Recognition of adenosylcobinamide kinase by a helical minibinder

The site on this adenosylcobinamide kinase, from a Deltaproteobacteria bacterium, posed a problem of mixed chemistry. Leucine, methionine and phenylalanine side chains lay beside loops in which acids and bases were close neighbours. A binder had to cover the nonpolar surface while compensating any polar groups that it stripped of water.

Target sequence: MAEKEVIFFTGGARSGKSAAAQLEAEGLEGQLVYLATAEVRDDEMADRVKKHQLVRGARWSTLEEPLDLAGALRSIGEDKGGVLVDCLTLWTSNLLERHHGDVDSILAMVDEFISELQKRRLNVVVVTNETGSGIVPIEPLARSFRDLAGTINQRVAAVADRAYLVVSGLPLRLGKS

Starting binder, 70 residues: SNAAKYAFYFELVRALGEALEVPEKDIEKYEKLLEKAFKKADKAGSTSDKSIRKAADKVMNLFQYYALEQ

Modelled complex:
């Protein structure tokens, strides 16, 4: 049988990275899971989520999990063609909010997610924002956010089979070795 | 005190907005909404982490909009 892959997509806002990641996942066979790190907290957001679900179509189901991505992956059956994790940037924010900036607790959850990716139980496509090209913030939390987001992105990219930077809707293959 | 917890949320809103490249005018709008929510929480005597997080919910939820529109 074909081996399962982890595929990493990064890019700036409005780069087309989510669309590129969705196209990658739709190249797989079978039913697909959209694993959303966004948390639905009001009716306006619930309506927006329903509209996005309809546009994605019948191949997709949605699993909302703002924190325990490792647990979410474990809950998805191997009968699924693949999982699209969207996105690590919101996940970073959720982790900082829940753990009040406790980096050790956050990195333990990150390690669990990395471990699940490494098992290759499922095809997983992961989306994030590219970070690290801006001015380093002065405020302690803003610096922690940037450093943590960069660390998470690097760790996921390190275990991915393929990694892409999306610019203007065009994926550029990253990585060597 | 609640002041430190509020400062955490203001810094988080700014950091996340920058990471998602949210326009500056929208970040400023969210900061004003957060300020209003925290003033309301102060009047209600809310002191728990859960109640302060709940006060911030509407603002934090707006960032899911930007994630969905990527």
């Amino acid at each position: 049988m074909a081996e399962k892959e982890v595929i990493f997509f990064t890019g700036g806002a409005r780069s087309g990275k989510s669309a590129a990641a969705q196209l990658e996942a739709e190249g797989l066979e079978g039913q697909l899971v959209y694993l959303a790190t966004a948390e639905v907290r009001d009716d306006e957001m619930a309506d927006r989520v329903k509209k996005h679900q309809l546009v994605r179509g019948a191949r997709w189901s949605t699993l909302e999990e703002p924190l325990d991505l490792a647990g979410a992956l474990r809950s998805i059956g191997e009968d699924k063609g693949g999982v699209l994790v969207d996105c690590l940037t919101l996940w970073t924010s959720n982790l900082l909010e829940r753990h009040h900036g406790d980096v050790d607790s956050i990195l333990a959850m990150v390690d669990e997610f990395i471990s699940e990716l490494q098992k290759r139980r499922l095809n997983v496509v992961v989306v994030t924002n590219e970070t690290g090209s801006g001015i380093v913030p002065i405020e302690p939390l803003a610096r922690s956010f940037r450093d943590l987001a960069g660390t998470i992105n690097q760790r996921v990219a390190a275990v991915a089979d393929r990694a892409y930077l999306v610019v203007s809707g065009l994926p550029l293959r990253l990585g060597k070795s | 005190s609640n002041a430190a917890k509020y400062a955490f949320y203001f810094e988080l809103v700014r950091a996340l907005g920058e990471a998602l490249e949210v326009p500056e005018k929208d970040i400023e709008k969210y900061e004003k909404l957060l300020e209003k929510a925290f003033k309301k929480a102060d009047k209600a005597g809310s002191t728990s982490d859960k109640s302060i997080r709940k006060a911030a919910d509407k603002v934090m939820n707006l960032f899911q909009y930007y994630a969905l529109e990527q």

Initially, the binder's first helix lay against target Glu97, Leu141 and Phe145, and its third helix ran past target Arg41, Met45 and Leu90. Each design was made from the best one so far, called the reference, and compared with it. All structures and binding effects were computed rather than measured, and should be read as predictions.

Design 1. The predicted consequence of Asp57→Ser was strengthened binding. In the third helix, the aspartate had formed a salt bridge with target Arg41. Serine gave up the charge pair but still touched that arginine, as binder Met60 now did too. The contacts did not clearly explain the gain, although exposed salt bridges often contribute little. This design became the reference.

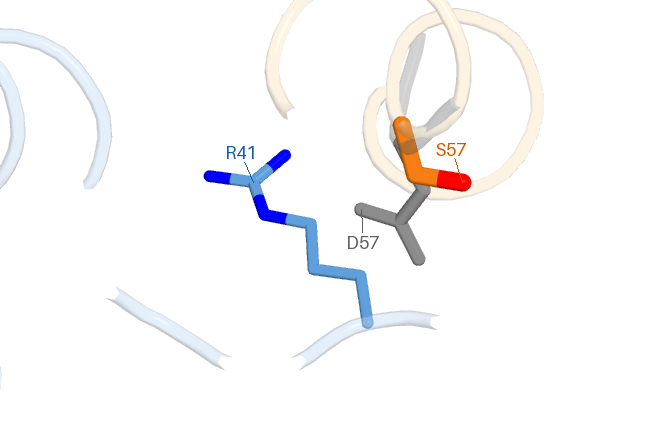
Asp57→Ser beside target Arg41, with the old side chain in gray, the new one in orange and the target in blue. The close-ups each come from a single predicted structure, whose polar contacts are dashed; the description keeps to bonds found in a majority of the models.

Design 2. Were the binder to take on Leu20→Met and Leu62→Arg, the modelled result would be a large improvement in binding. Late in the first helix, Leu20 had touched target Thr89, and the longer, flexible methionine also reached Leu90 and Asn129. In the third helix, Arg62 replaced a leucine that had no steady partner and formed a salt bridge with target Glu44. Either could have supplied the gain, and both were carried forward.

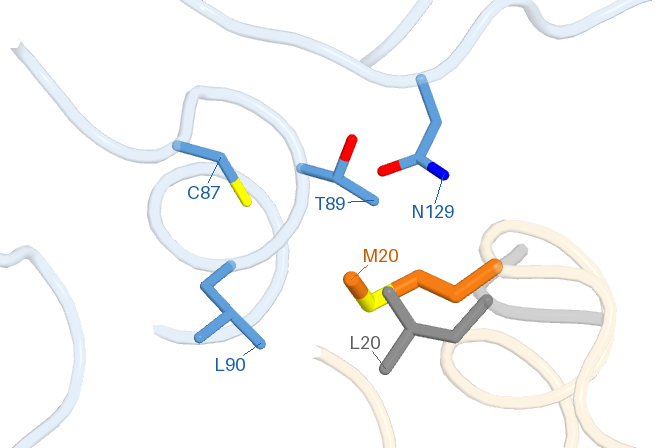
Leu20→Met with target Cys87, Thr89, Leu90 and Asn129.

Design 3. The call for Met20→Leu with Leu68→Lys was that predicted binding was down. Leucine at 20 no longer reached target Leu90. Near the end of the third helix, Lys68 exchanged contact with target Cys87 for a salt bridge with Asp86. That pair may not have repaid the lost packing and the cost of dehydrating a lysine. The reference stood.

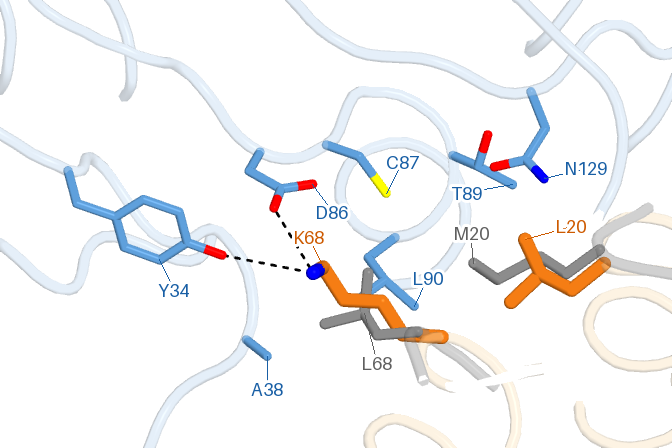
Leu68→Lys and Met20→Leu with target Asp86, Cys87, Thr89, Leu90 and Asn129.

Design 4. Once Arg62→Glu and Gln64→Leu were in the sequence, computed affinity was much lower. The charge reversal removed the salt bridge with target Glu44 and put an acid near an acidic stretch. Nearby in the third helix, Gln64 had hydrogen-bonded to target Asn94 and rested on Leu90, whereas leucine lay against target Ala38 and Met45. Nonpolar contact apparently could not replace the polar pairings, and neither mutation was kept.

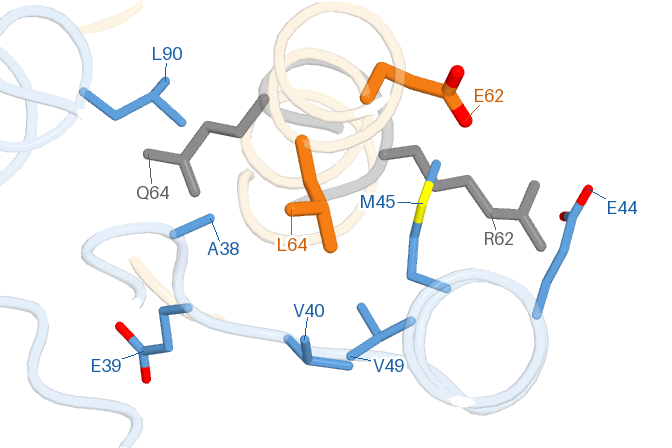
Gln64→Leu and Arg62→Glu with target Ala38, Glu44, Met45 and Leu90.

Design 5. For the variant with Phe8→Trp and Leu68→Val, binding was predicted to deteriorate sharply. In the first helix, tryptophan added a hydrogen bond to target His100 but lost phenylalanine's contact with Glu97. The shorter Val68 kept target Leu90 and lost Cys87, while binder Glu21 lost its hydrogen bond to the backbone of target Ala13. Poorer fit at either position was plausible, and both mutations were dropped.

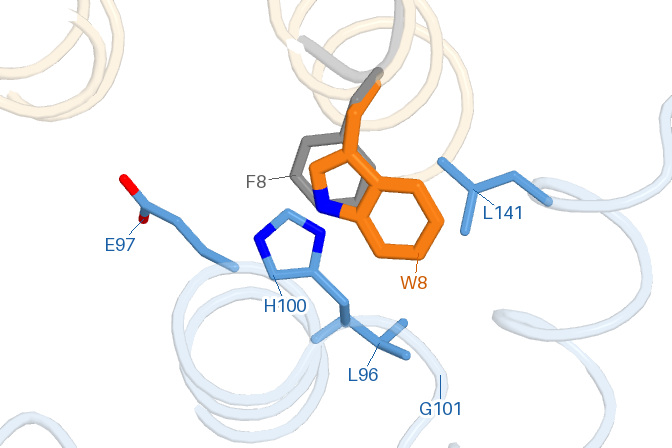
Phe8→Trp with target Glu97, His100 and Leu141.

Design 6. The expected consequence of Arg62→Tyr and Glu69→Asn was weakened binding. Tyrosine spread over target Asp42, Glu44 and Met45, but offered Glu44 a hydrogen bond in place of a salt bridge. At the end of the third helix, Asn69 lost glutamate's salt bridge with target Arg48 and its hydrogen bond to His52. Complementary charge seemed worth more than the added coverage, and the reference was retained.

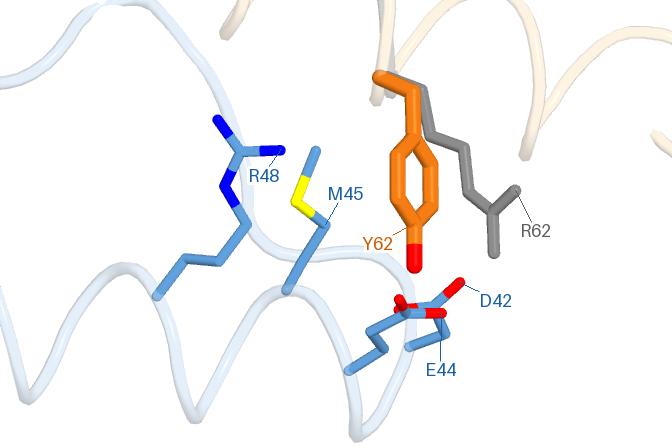
Arg62→Tyr with target Asp42, Glu44, Met45 and Arg48.

Design 7. Had the binder taken on Met20→Tyr and Arg53→Gln, the predicted result would have been a large loss of binding. Tyrosine kept target Thr89 and Asn129 but not Leu90, and the binder shifted on the site, perhaps to accommodate the rigid ring. In the third helix, Gln53 removed a like charge near target Arg41 but found no lasting partner. Neither mutation was adopted.

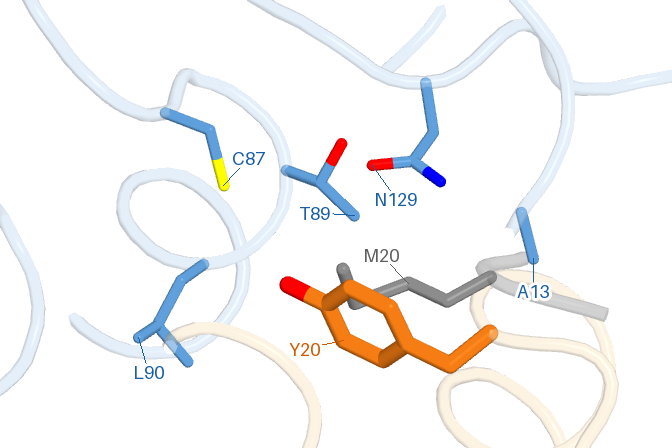
Met20→Tyr with target Thr89, Leu90 and Asn129.

Design 8. For Ser57→Glu with Arg62→His, the computed call was that binding was far down. Glu57 restored a salt bridge with target Arg41, which serine had only grazed, while His62 lost the one with target Glu44. Hydrogen bonds from binder Asn61 to the target Arg41 backbone and from binder Gln64 to target Asn94 also disappeared. The new charge pair apparently did not offset these losses, so the reference stayed.

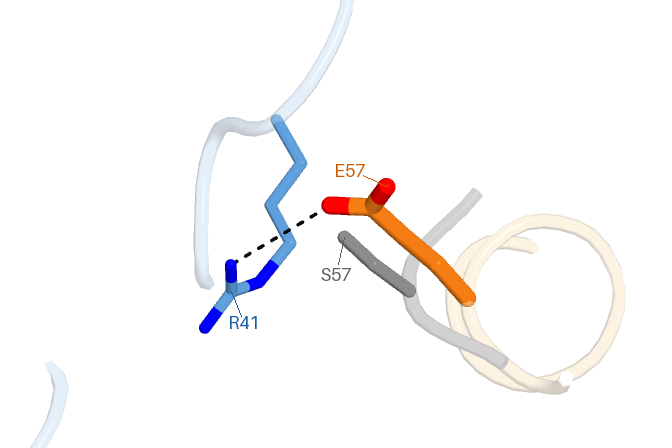
Ser57→Glu beside target Arg41.

Design 9. With Leu12→His, Ser57→Glu and Tyr65→Met in the sequence, modelled affinity was much lower. In the first helix, His12 hydrogen-bonded to target Ser93 but gave up leucine's contact with Phe145. Glu57 again paired with target Arg41. In the third helix, Tyr65 had covered target Ala38, Glu39, Val40, Met45 and Val49, of which methionine retained only Met45. Lost nonpolar packing was a likely cause, and all three mutations were discarded.

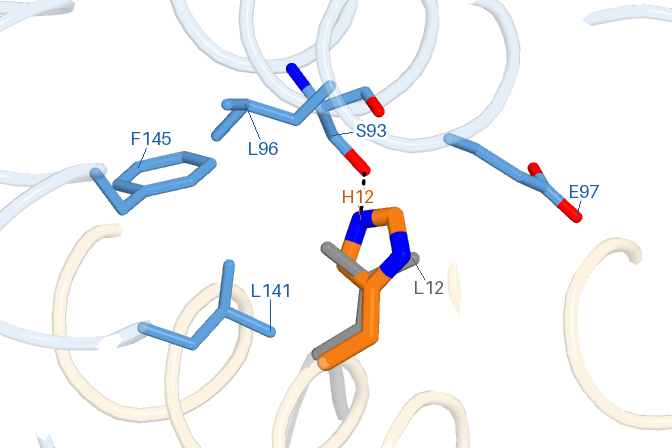
Leu12→His with target Ser93, Glu97, Leu141 and Phe145.

Design 10. For the variant with Glu11→Arg, Tyr66→Phe and Leu68→His, binding was predicted to improve. In the first helix, Glu11 had sat near target Glu139, and arginine turned that repulsion into a salt bridge while keeping contact with target Leu141. His68 stayed on target Leu90 and exchanged contact with Cys87 for a hydrogen bond to Asp86. Neither ring at 66 engaged the target steadily. Binder Lys58 and Arg62 also gained contact with target Asp42. Better polar matching probably helped, though no mutation was isolated, and all three entered the reference.

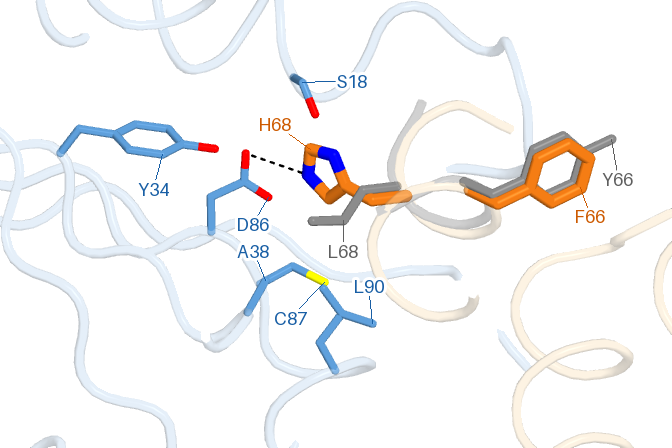
Leu68→His and Tyr66→Phe with target Tyr34, Asp86, Cys87 and Leu90.

Design 11. The modelled consequence of Asn61→Ser was greatly weakened binding. From the third helix, asparagine had hydrogen-bonded to the backbone of target Glu39 and Arg41 and touched Met45. Serine bonded to the target Val40 backbone instead, and binder Gln64 lost its bond to target Asn94. This single mutation suggested that the amide's reach, and its ability both to donate and to accept, suited the loop. Asn61 remained.

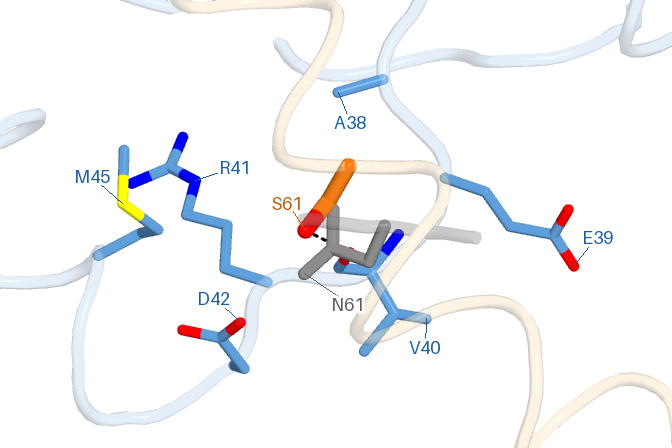
Asn61→Ser with target Glu39, Val40, Arg41 and Met45.

Design 12. Were the binder to carry Ala19→Met, Met60→Leu and Tyr65→Val, the expected result would be a loss of binding. In the first helix, Met19 extended beyond target Phe145 to Thr89, Thr131 and Arg146, while position 60 only brushed the target with either residue. Val65 kept target Met45 but traded Ala38 and Val49 for Arg48 and His52. Losing the aromatic ring may have outweighed the new contacts, and the reference held.

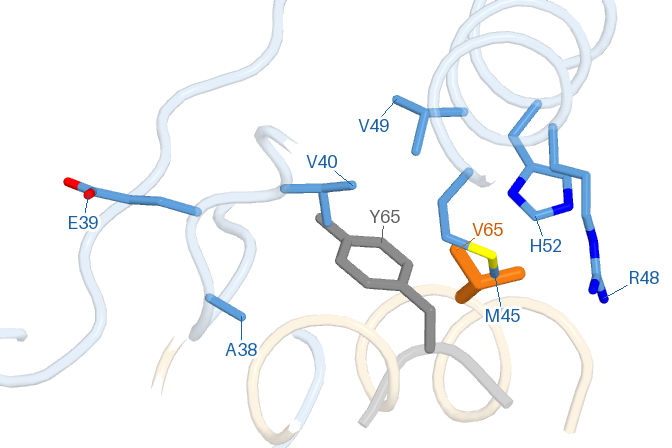
Tyr65→Val with target Ala38, Met45, Arg48, Val49 and His52.

Design 13. The call for Glu18→Leu with Lys58→Glu was a steep fall in predicted binding. Leu18, in the first helix, settled against target Pro137, which glutamate had scarcely reached. In the third helix, Lys58 had rested on target Asp42, whereas Glu58 lay against Arg41, and binder Asn61 lost its bond to that arginine's backbone. An acid facing this largely acidic loop may have disturbed it. Both mutations were set aside.

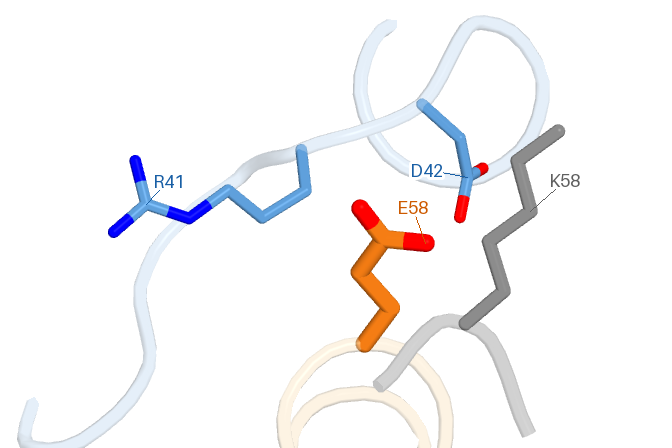
Lys58→Glu with target Arg41 and Asp42.

Design 14. Once Arg11→Gln and Glu69→Tyr were in place, predicted affinity was lower. Gln11 hydrogen-bonded to the backbone of target Leu141 but lost the salt bridge with Glu139. Tyr69 leaned on target His52 instead of pairing with Arg48. Neutral contacts again seemed poor substitutes for charge pairs, and the reference was unchanged.

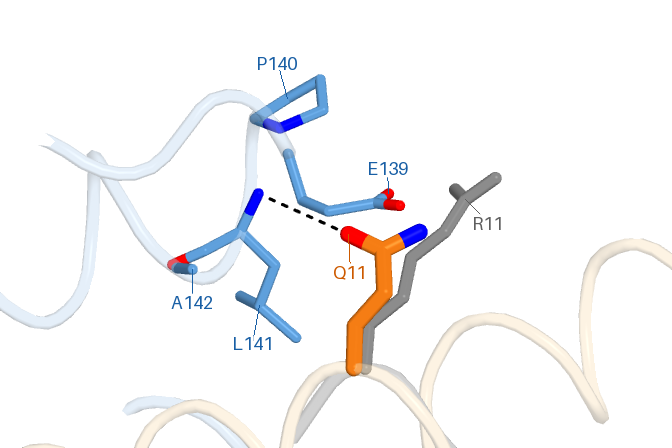
Arg11→Gln with target Glu139, Pro140, Leu141 and Ala142.

Design 15. For the Tyr6→Lys variant, binding was predicted to persist essentially unchanged. Neither side chain at this first-helix position made lasting contact with the target, which probably explained the tolerance. Binder Tyr65 gained a hydrogen bond to the backbone of target Ala38 without evident benefit, and the mutation was not carried forward.

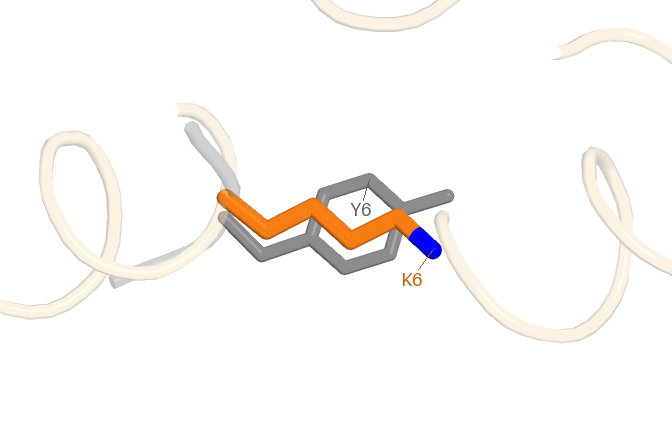
Tyr6→Lys, with no target residue near enough to be drawn.

Design 16. The computed consequence of Glu21→Met and Asn61→Leu was much weaker binding. Position 21, in the loop after the first helix, touched target Ala13 before and after. Leu61 lay against target Glu39 and Arg41, but its side chain could not bond to their backbone. Since leucine resembles asparagine in size, this again pointed to the amide's hydrogen bonds, without excluding a cost at 21. Neither mutation was kept.

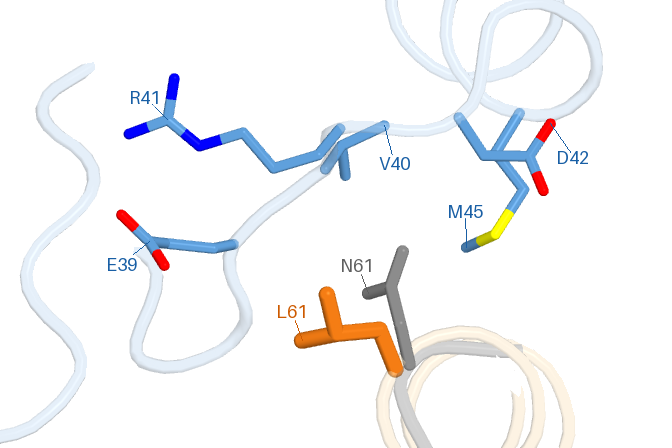
Asn61→Leu with target Glu39, Val40, Arg41 and Met45.

Design 17. Had the binder adopted Lys58→Asn and His68→Tyr, the modelled result would have been a large loss of binding. Asn58 lost contact with target Asp42. Tyr68 left target Asp86 and Leu90 for Tyr34, Val49 and His52, perhaps because the larger ring did not fit where histidine had. Binder Asn61 also came away from target Arg41. The reference stood.

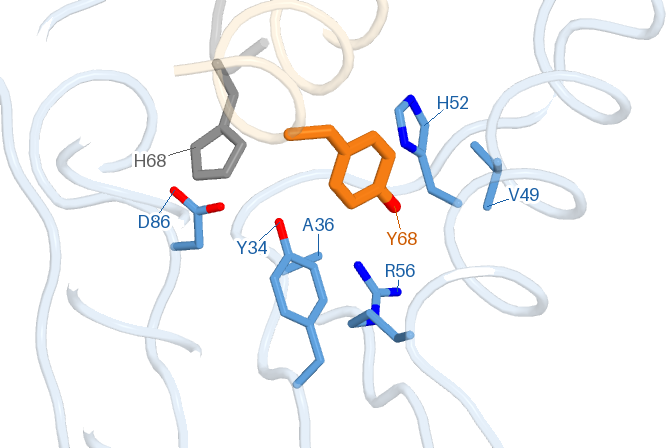
His68→Tyr with target Tyr34, Val49, His52 and Asp86, the old binder superimposed on the new pose.

Design 18. The call for Phe8→Gly with Tyr9→His was that computed binding was sharply down. Phe8 had covered target Glu97, His100 and Leu141, whereas glycine hardly met the surface. Its neighbour at 9 moved from target Glu97 to Leu141. Lost aromatic packing was a likely cause, and glycine may also have loosened the first helix. Both mutations were dropped.

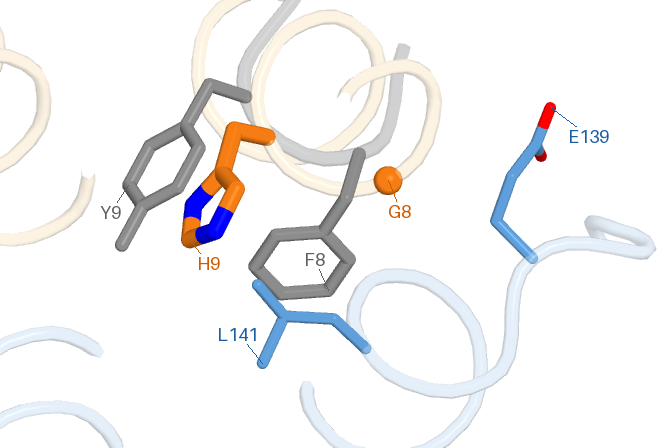
Phe8→Gly and Tyr9→His with target Glu139 and Leu141, the old binder superimposed on the new pose.

The best design overall was design 10, which carried Glu11→Arg, Leu20→Met, Asp57→Ser, Leu62→Arg, Tyr66→Phe and Leu68→His. Its interface was modelled with confidence, and its predicted binding was far better than that of the starting binder.

Final sequence: SNAAKYAFYFRLVRALGEAMEVPEKDIEKYEKLLEKAFKKADKAGSTSDKSIRKAASKVMNRFQYFAHEQ

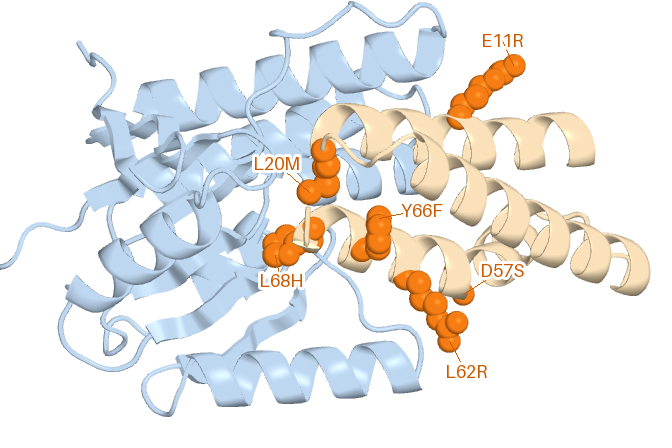
The final complex, with the target in pale blue, the binder in pale orange and side chains that differ from the start as orange spheres.

On the binder's first helix, the predictions favored a nonpolar face, with Phe8 over target Leu141, Leu12 on target Phe145 and a flexible Met20 reaching target Leu90. Binder Ala15, Leu16 and Ala19 completed the cover of target Phe145. On the third helix, they favored an amide at 61 to bond to the target's loop backbone, the best-supported preference. They also favored Gln64 toward target Asn94, an aromatic ring at 65 over target Ala38, Met45 and Val49, and histidine at 68 beside target Asp86. Around these contacts, the preferred charges were complementary: positive at 11 for target Glu139, positive at 58 and 62 for target Asp42 and Glu44, and negative at 69 for target Arg48.

The predictions disfavored acids at binder positions 11, 57, 58 and 62, serine or leucine at 61, loss of the ring at 8 or 65, and bulkier rings at 8, 20 or 68. Most of these preferences were inferred from combined mutations and were correspondingly less certain. A new salt bridge or hydrogen bond was no assurance of a predicted gain when established contacts were lost along with it.